Designing a nanobody against a cyanobacterial cyclic nucleotide-binding domain-containing protein

The target, a cyclic nucleotide-binding domain-containing protein from Cyanobacteriota: MLEPAETVKIFQKQPTIKKFSSGQTIFTDGEVGDCMYGILSGEVELYVDGKVVETIHAGDVFGMGALVVPEQTRASTAIAKTDSELAILDRRGFLFAVQETPMFALLVMRSYSERLRTLKRSI

The starting nanobody, numbered sequentially along its chain: QVQLVESGGGSVQAGGSLRLSCAASGNISSLWAVGWFRQAPGKEREGVAALLPGEDFTYYADSVKGRFTVSLDNAKNTVYLQMNSLKPEDTALYYCAAKKKPWIFLFLYEGIYDYWGQGTQVTVSA

Here is the predicted structure of the unmutated complex.
């Protein structure tokens, strides 16, 4: 059962922040994921089959694929390219944020759309 | 490089209204986000409202929804916070803050904002 108000209040006022050192793995391709990440500072690279497929910058988000697909698995490996501070949002917080702040959902969709456009051009 | 100046604070009885202003030194519509924050005595500073000028989009803390309205006047280069139905718990020093760079999350979290005003006092008496 979703507990959206308390989760969103904590995230809005006192976000869970985790620091990652350059080269540190955030999550691995194929593992079950239960959270997404927002980059407060630093950069993160996403890898598929040992190749960098995306570089994600401060102010952007990643890792929500595991929150929306039935398998709940990561489709890439995320590694901190530089020392990074990441805000963590679990599935309950994500669903509540979409419900309470539709602009958040639109900004996430814009981010994904732009990244997909970039990937299509690199093929 | 962005200067923000708040004004419009003052004392008011519970149930009253005040309008705060945040004037920017540069073009306010070129900012990605403008946020209003407040700090009551003995408490941590908290996000109150945010506006994304280029997206015509606003967000409010639950504690002020339906009572406060944030708006933009491009001609006056100013963001407003209209505060209605004021309560004693709204007593605080109110700040505006700005983010220039595109950002997609945590608009009520003070840690994303790079530029801050010095604050304007709001006092609501019972």
């Amino acid at each position: 059962m979703l507990e959206p108000a308390e989760t969103v209040k904590i995230f809005q006022k006192q976000p869970t922040i985790k620091k990652f050192s350059s080269g540190q793995t955030i999550f691995t391709d194929g593992e079950v994921g239960d959270c997404m990440y927002g980059i407060l500072s630093g950069e993160v690279e996403l890898y598929v089959d040992g190749k960098v497929v995306e570089t994600i910058h401060a102010g952007d988000v990643f890792g929500m694929g595991a929150l929306v697909v039935p398998e709940q698995t990561r489709a890439s490996t995320a590694i901190a390219k530089t020392d990074s501070e990441l805000a963590i949002l679990d599935r309950r917080g994500f669903l509540f944020a979409v419900q309470e702040t539709p602009m958040f959902a639109l900004l996430v969709m814009r981010s994904y759309s732009e990244r997909l456009r970039t990937l299509k051009r690199s093929i | 490089q962005v200067q923000l100046v708040e004004s419009g604070g003052g004392s008011v009885q519970a149930g009253g209204s005040l309008r705060l202003s945040c004037a920017a030194s540069g073009n306010i519509s070129s900012l990605w986000a403008v946020g209003w924050f407040r700090q009551a005595p003995g408490k941590e500073r908290e996000g109150v409202a945010a506006l994304l000028p280029g997206e015509d989009f606003t967000y409010y803390a639950d504690s002020v929804k339906g009572r406060f309205t944030v708006s933009l006047d491009n001609a006056k280069n100013t963001v407003y916070l209209q505060m209605n139905s004021l309560k004693p718990e709204d007593t605080a020093l109110y700040y505006c803050a700005a983010k220039k760079k595109p950002w997609i999350f945590l608009f009520l979290y003070e840690g994303i904002y790079d530029y801050w005003g010095q604050g304007t006092q709001v006092t609501v008496s019972a």

All structures and outcomes here are computed by a structural model and have not been tested by experiment.

Mutant 1. The swap is Y109N, in the binder's CDR3, where the tyrosine rests against target P15 and L40. With Y109N in place, the binder is predicted to underperform the baseline, which for now is the starting design. The model cannot place the mutant with confidence. A short, polar asparagine probably cannot cover these nonpolar residues as a ring does, and Y109 stays.

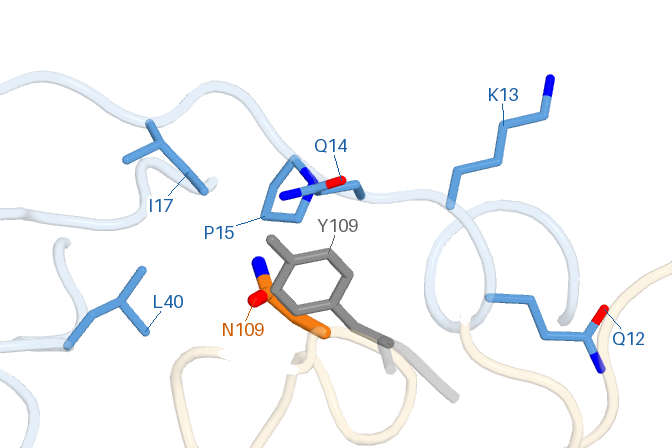
Y109N near target Q12, P15, I17 and L40, with the old side chain in gray, the new one in orange and target residues in blue. The close-ups each come from a single predicted structure, whose polar contacts are dashed; a bond that most other predictions lack is treated as absent in the text.

Mutant 2. L106G removes a CDR3 side chain that touches target F11 and P15. Predicted binding is enhanced by the swap, and this mutant becomes the baseline. The backbone of G106 hydrogen-bonds to target Q12, and further contacts appear: binder W32 with target L107, binder I104 with target F104, and binder F105 with target F11. Losing the bulk may let the loop settle closer, so a side chain that makes contacts can still be in the way.

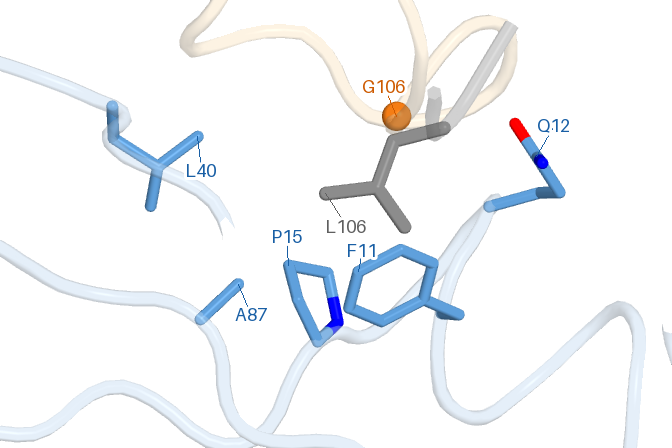
L106G beside target F11, Q12 and P15.

Mutant 3. I112L alters a CDR3 residue that only grazes target L40. The computed classification is strongly affinity-reducing, and I112 is kept. No reliable binding pose emerges. So faint a contact does not explain the loss; perhaps isoleucine, which branches closer to the backbone, helps support the loop.

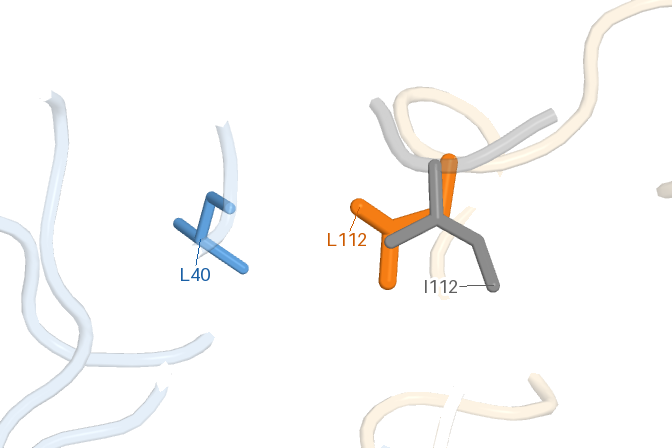
I112L with target L40.

Mutant 4. F105V replaces a CDR3 ring nestled among target F11, G38, I39, L40, G59, V61 and A87. The model suggests that it leaves affinity far lower than before, so the baseline stands. The mutant's position on the target becomes uncertain. Valine is hydrophobic too, but is probably too short to fill this largely nonpolar pocket.

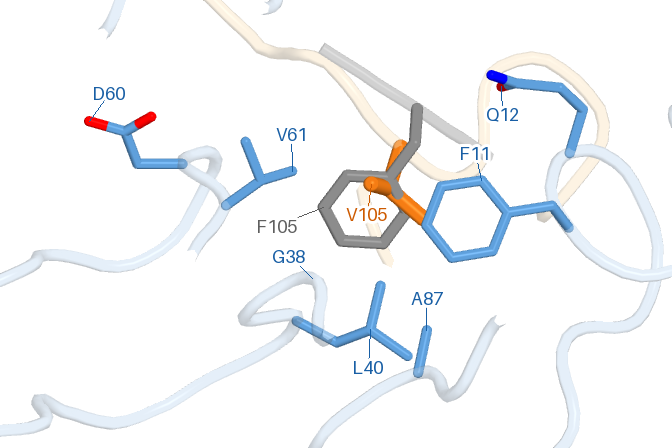
F105V among target F11, G38, L40, V61 and A87.

Mutant 5. Next is L108P, in CDR3. The leucine lies against target K13 and shares a backbone-to-backbone hydrogen bond with target Q12. In summary, the prediction is a major setback, and L108 remains. The model finds no dependable arrangement for the pair. Proline lacks a backbone NH and restricts the chain's angles, either of which could upset the pairing with Q12, and the leucine's own contact is given up as well.

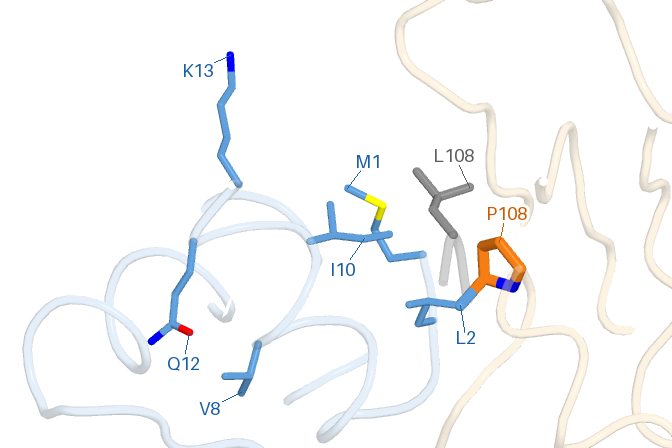
L108P near target I10, Q12 and K13.

Mutant 6. F105L changes the CDR3 phenylalanine seated between target F11, the G38 to L40 strand, G59, V61 and A87. Its predicted annotation is strongly affinity-reducing, and the swap is dropped. Again the complex cannot be modelled with confidence. Since neither valine nor the longer leucine substitutes, the pocket seems to need the size and flat shape of a ring in addition to hydrophobicity.

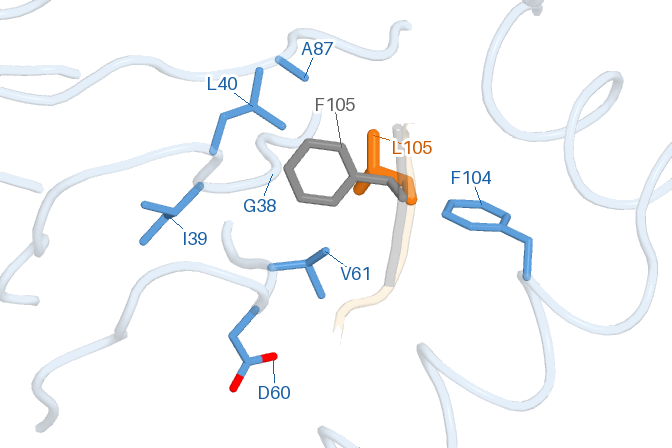
F105L among target G38, I39, L40, V61 and A87.

Mutant 7. F57R is in CDR2, where the phenylalanine leans on target T101 and M103. With arginine in place, the binder is expected to fall far short of the baseline, so F57 is retained. No trustworthy pose is found. A flexible, charged side chain is likely a poor replacement for a ring lying against methionine.

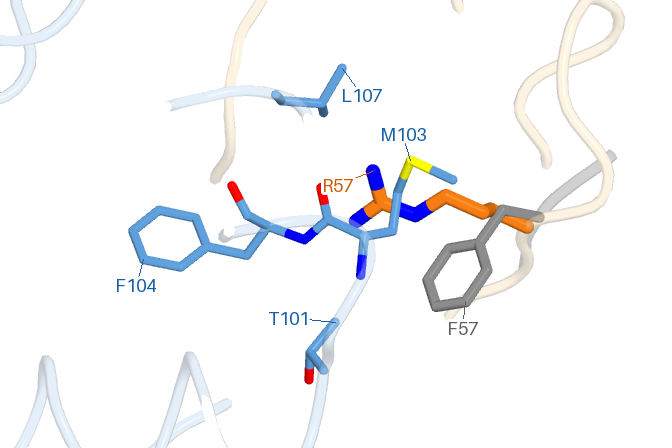
F57R laid onto the earlier design's pose, near target T101, M103 and L107.

Mutant 8. Here K99Q is examined, at a CDR3 lysine with no lasting contact with the target. Modelled binding is enhanced, and the baseline now carries L106G and K99Q. The glutamine makes no stable contact either. Binder I104 trades target F104 for target V108, and binder F105 loses target A87. These shifts do not clearly explain the gain, which may be an indirect effect of removing a charge near the base of the loop.

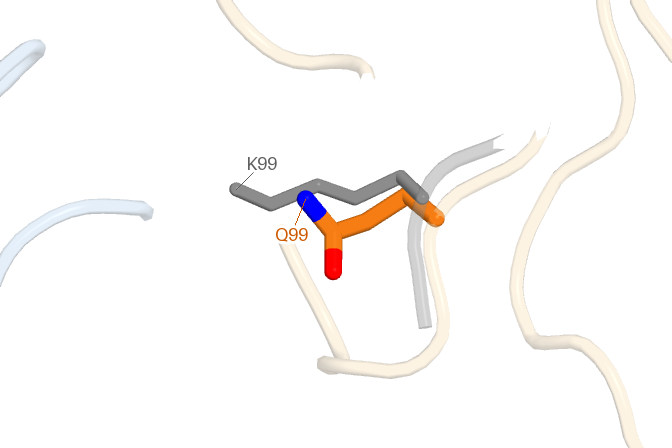
K99Q, with no target residue close enough to be drawn.

Mutant 9. L108H swaps the CDR3 leucine that touches target K13 and pairs its backbone with target Q12. The prediction classes it as strongly affinity-reducing, and the baseline is unchanged. The binder has no well-defined placement. Histidine keeps its backbone NH, so the proline result need not have been about the backbone alone. Leucine's nonpolar shape probably matters too, whether against the hydrocarbon stem of K13 or within the loop.

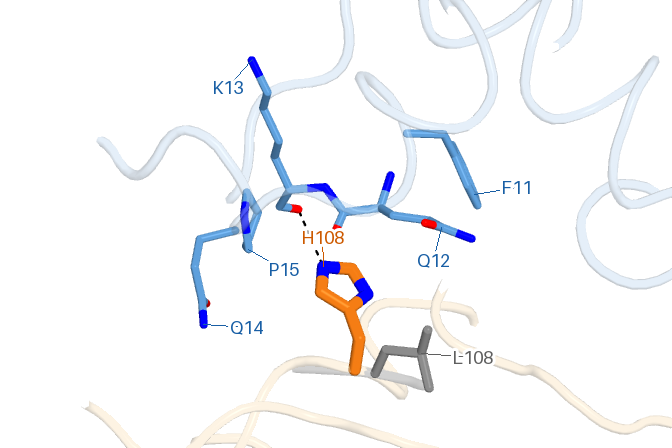
L108H beside target Q12, K13 and P15.

Mutant 10. F57I replaces the CDR2 ring that contacts target T101 and M103. The model suggests that affinity ends up lower than before, so F57 stays. Isoleucine keeps M103 and reaches target L107, but loses T101. Taken with the larger predicted loss for arginine, this implies that the site prefers a nonpolar residue, with a broad ring covering it best.

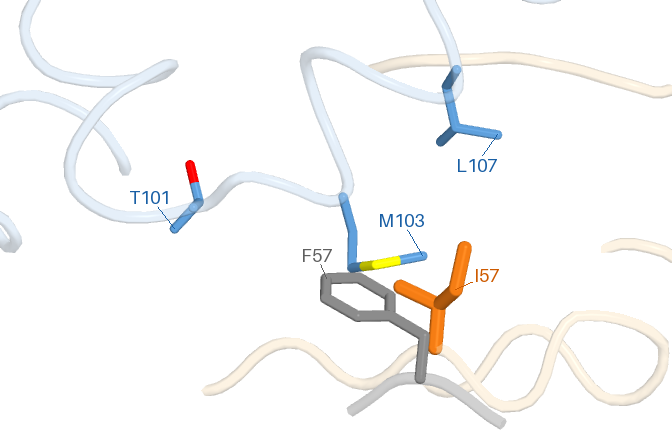
F57I with target T101, M103 and L107.

Mutant 11. W103F changes a CDR3 tryptophan lying against target L40, A58 and G59. The computed result is a large improvement, and the swap joins L106G and K99Q in the baseline. Phenylalanine touches the same residues, while its neighbors gain: binder F105 recovers target A87, binder F107 meets target Q12, and binder Y109 reaches target I17. The smaller ring apparently covers the patch well enough and lets the rest of the loop seat more snugly.

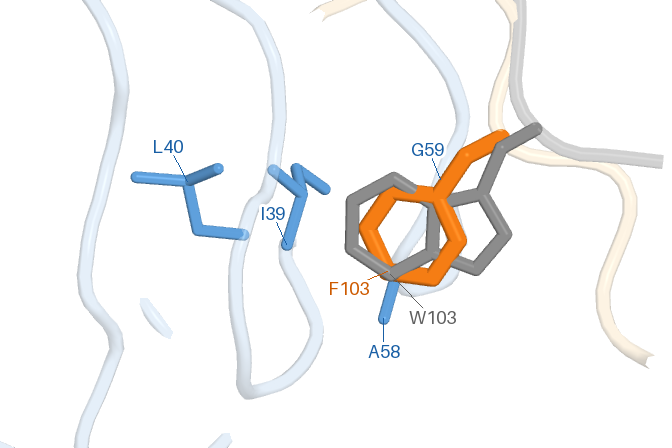
W103F against target L40, A58 and G59.

Mutant 12. G106Q adds a side chain to the CDR3 glycine whose backbone hydrogen-bonds to target Q12. It is annotated as strongly affinity-reducing in the prediction, and G106 is kept. The model no longer settles on a convincing complex. Both nonpolar leucine and polar glutamine do worse than glycine here, which points to limited room or to a backbone shape that glycine adopts most easily.

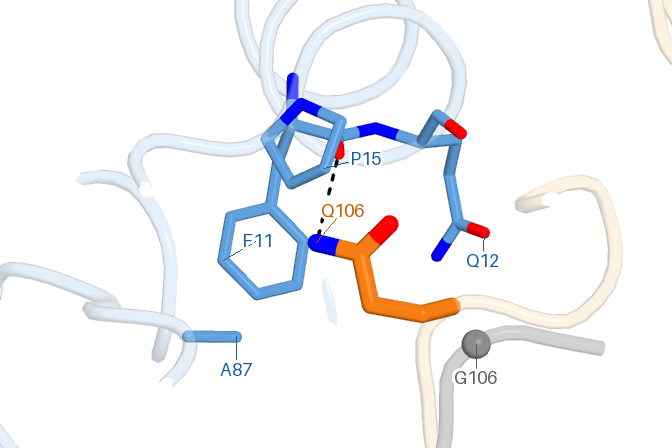
G106Q near target F11, Q12 and P15.

Mutant 13. E55L replaces a CDR2 glutamate that forms a salt bridge with target R110. With E55L in place, the binder is predicted to trail the baseline, and the swap is discarded. Leucine only brushes target M103, L107 and R110. Binder W32 gains a contact with R110, while binder Y109 loses target I17. Such light nonpolar contact probably cannot repay the lost charge pair.

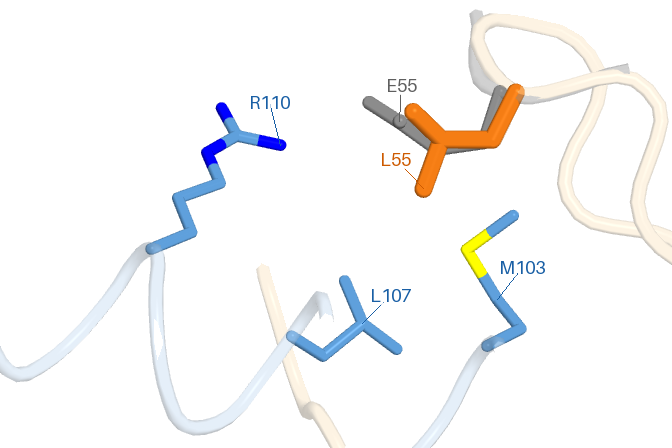
E55L near target M103, L107 and R110.

Mutant 14. Here the swap is P102G, at a CDR3 proline in only glancing contact with target G59. Predicted binding is sharply diminished, so P102 remains. Glycine keeps the faint contact, and binder Y109 loses target I17. The contacts hardly account for so large an effect. A plausible reading is that proline's rigidity holds the following residues in their binding shape.

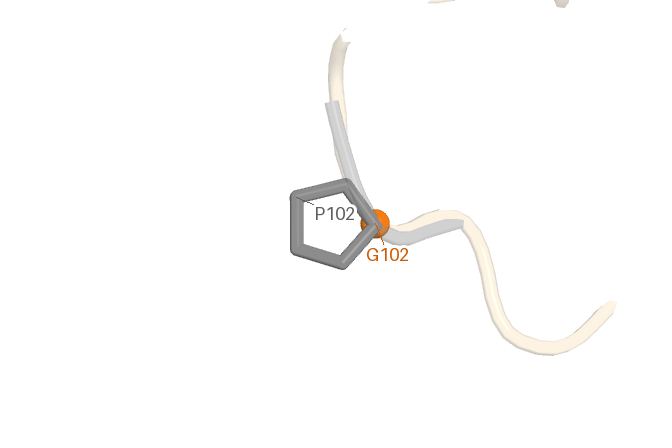
P102G, with no target residue near enough to show.

Mutant 15. Y59H is in CDR2, where the tyrosine touches target Q12, E100 and T101 and hydrogen-bonds to E100. The computed classification is affinity-reducing, and Y59 stays. Histidine still touches E100, but its hydrogen bond goes to T101 and the Q12 contact disappears; binder F105 also loses target A87. The shorter ring seems unable to span the gap between the target's Q12 loop and E100.

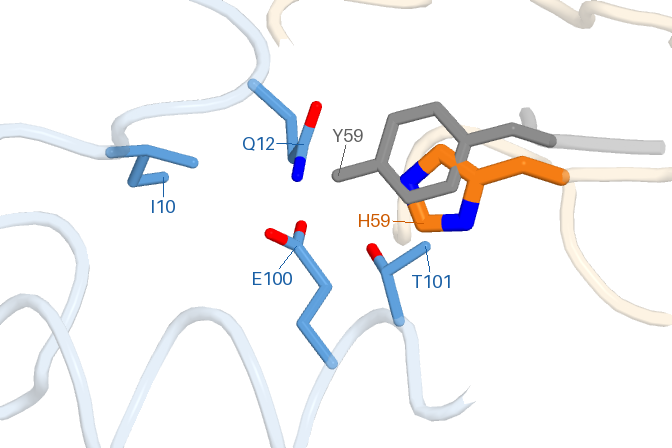
Y59H among target Q12, E100 and T101.

Mutant 16. E55I substitutes the CDR2 glutamate paired with target R110. The model suggests that it lowers affinity, and the baseline holds. Isoleucine sits against target M103 and L107, and binder D62 is no longer close to the like-charged target E100. Both changes look favorable, yet the mutant loses. As with leucine, the missing salt bridge is the likely cost.

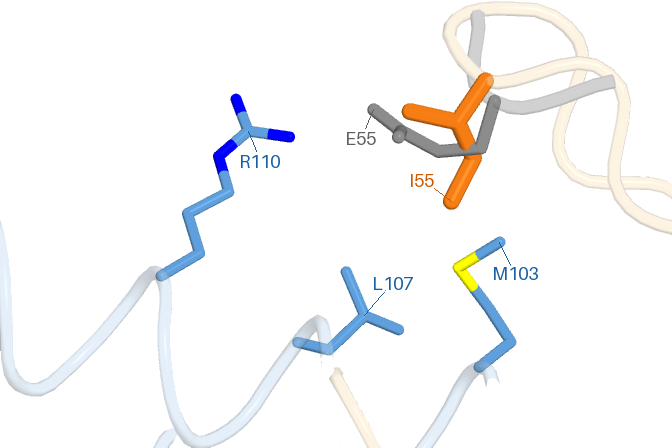
E55I beside target M103, L107 and R110.

Mutant 17. P102D replaces the CDR3 proline that just reaches target G59. The predicted verdict is a major setback, and the swap is not kept. Aspartate makes no consistent target contact, and binder F105 loses target A87. With glycine and aspartate both faring poorly, the proline's value more likely lies in shaping the loop than in touching the target.

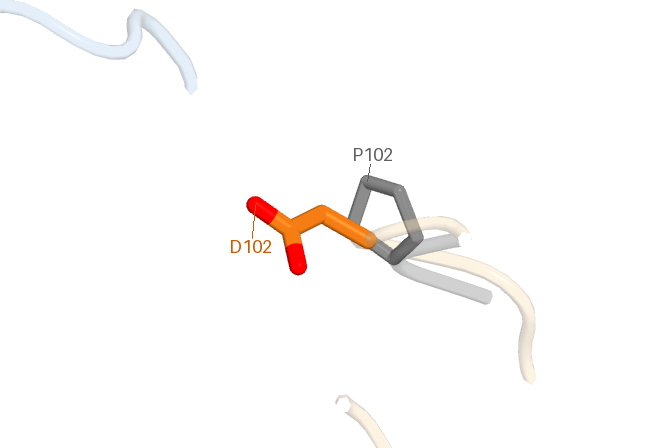
P102D, with the old binder laid onto the new pose and no target residue close enough to be drawn.

The best design overall is mutant 11, carrying K99Q, W103F and L106G. It is predicted to bind far better than the starting nanobody, and its interface is modelled with confidence.

Its sequence: QVQLVESGGGSVQAGGSLRLSCAASGNISSLWAVGWFRQAPGKEREGVAALLPGEDFTYYADSVKGRFTVSLDNAKNTVYLQMNSLKPEDTALYYCAAQKKPFIFGFLYEGIYDYWGQGTQVTVSA

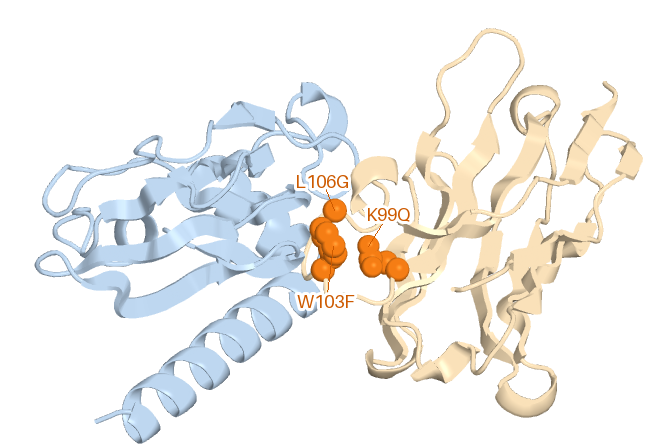
The whole final complex, with the target in pale blue, the binder in pale orange and side chains that differ from the start as orange spheres.

The predictions favor a binder whose CDR3 lays fitted hydrophobic side chains on the target's strands. Binder F105 fills the pocket around target F11, G38 to L40 and A87, where smaller aliphatic residues fall short. Binder position 103 does better with phenylalanine than tryptophan against target L40, A58 and G59. Binder I104, which was not varied, bonds to the backbone of target G59 and touches target V61, L107 and V108. Binder residues 106 to 109 hydrogen-bond through their backbone to target Q12, and the preferred side chains are none at 106, leucine at 108 beside target K13, and tyrosine at 109 over target P15, I17 and L40.

On the target's helical side, the predictions favor binder E55 opposite target R110, a ring at binder 57 against target T101 and M103, and binder Y59 reaching target E100. In the framework, binder E46 pairs with target K13, though that pairing was not probed. Away from close contact, binder position 99 does better with glutamine than lysine, and binder P102 and I112 are best kept. The changes to avoid, by these predictions, are adding bulk at binder 106, removing the rings at 57, 105 or 109, trading the R110 salt bridge for hydrophobic contact, and assuming that a residue with little contact is free to change.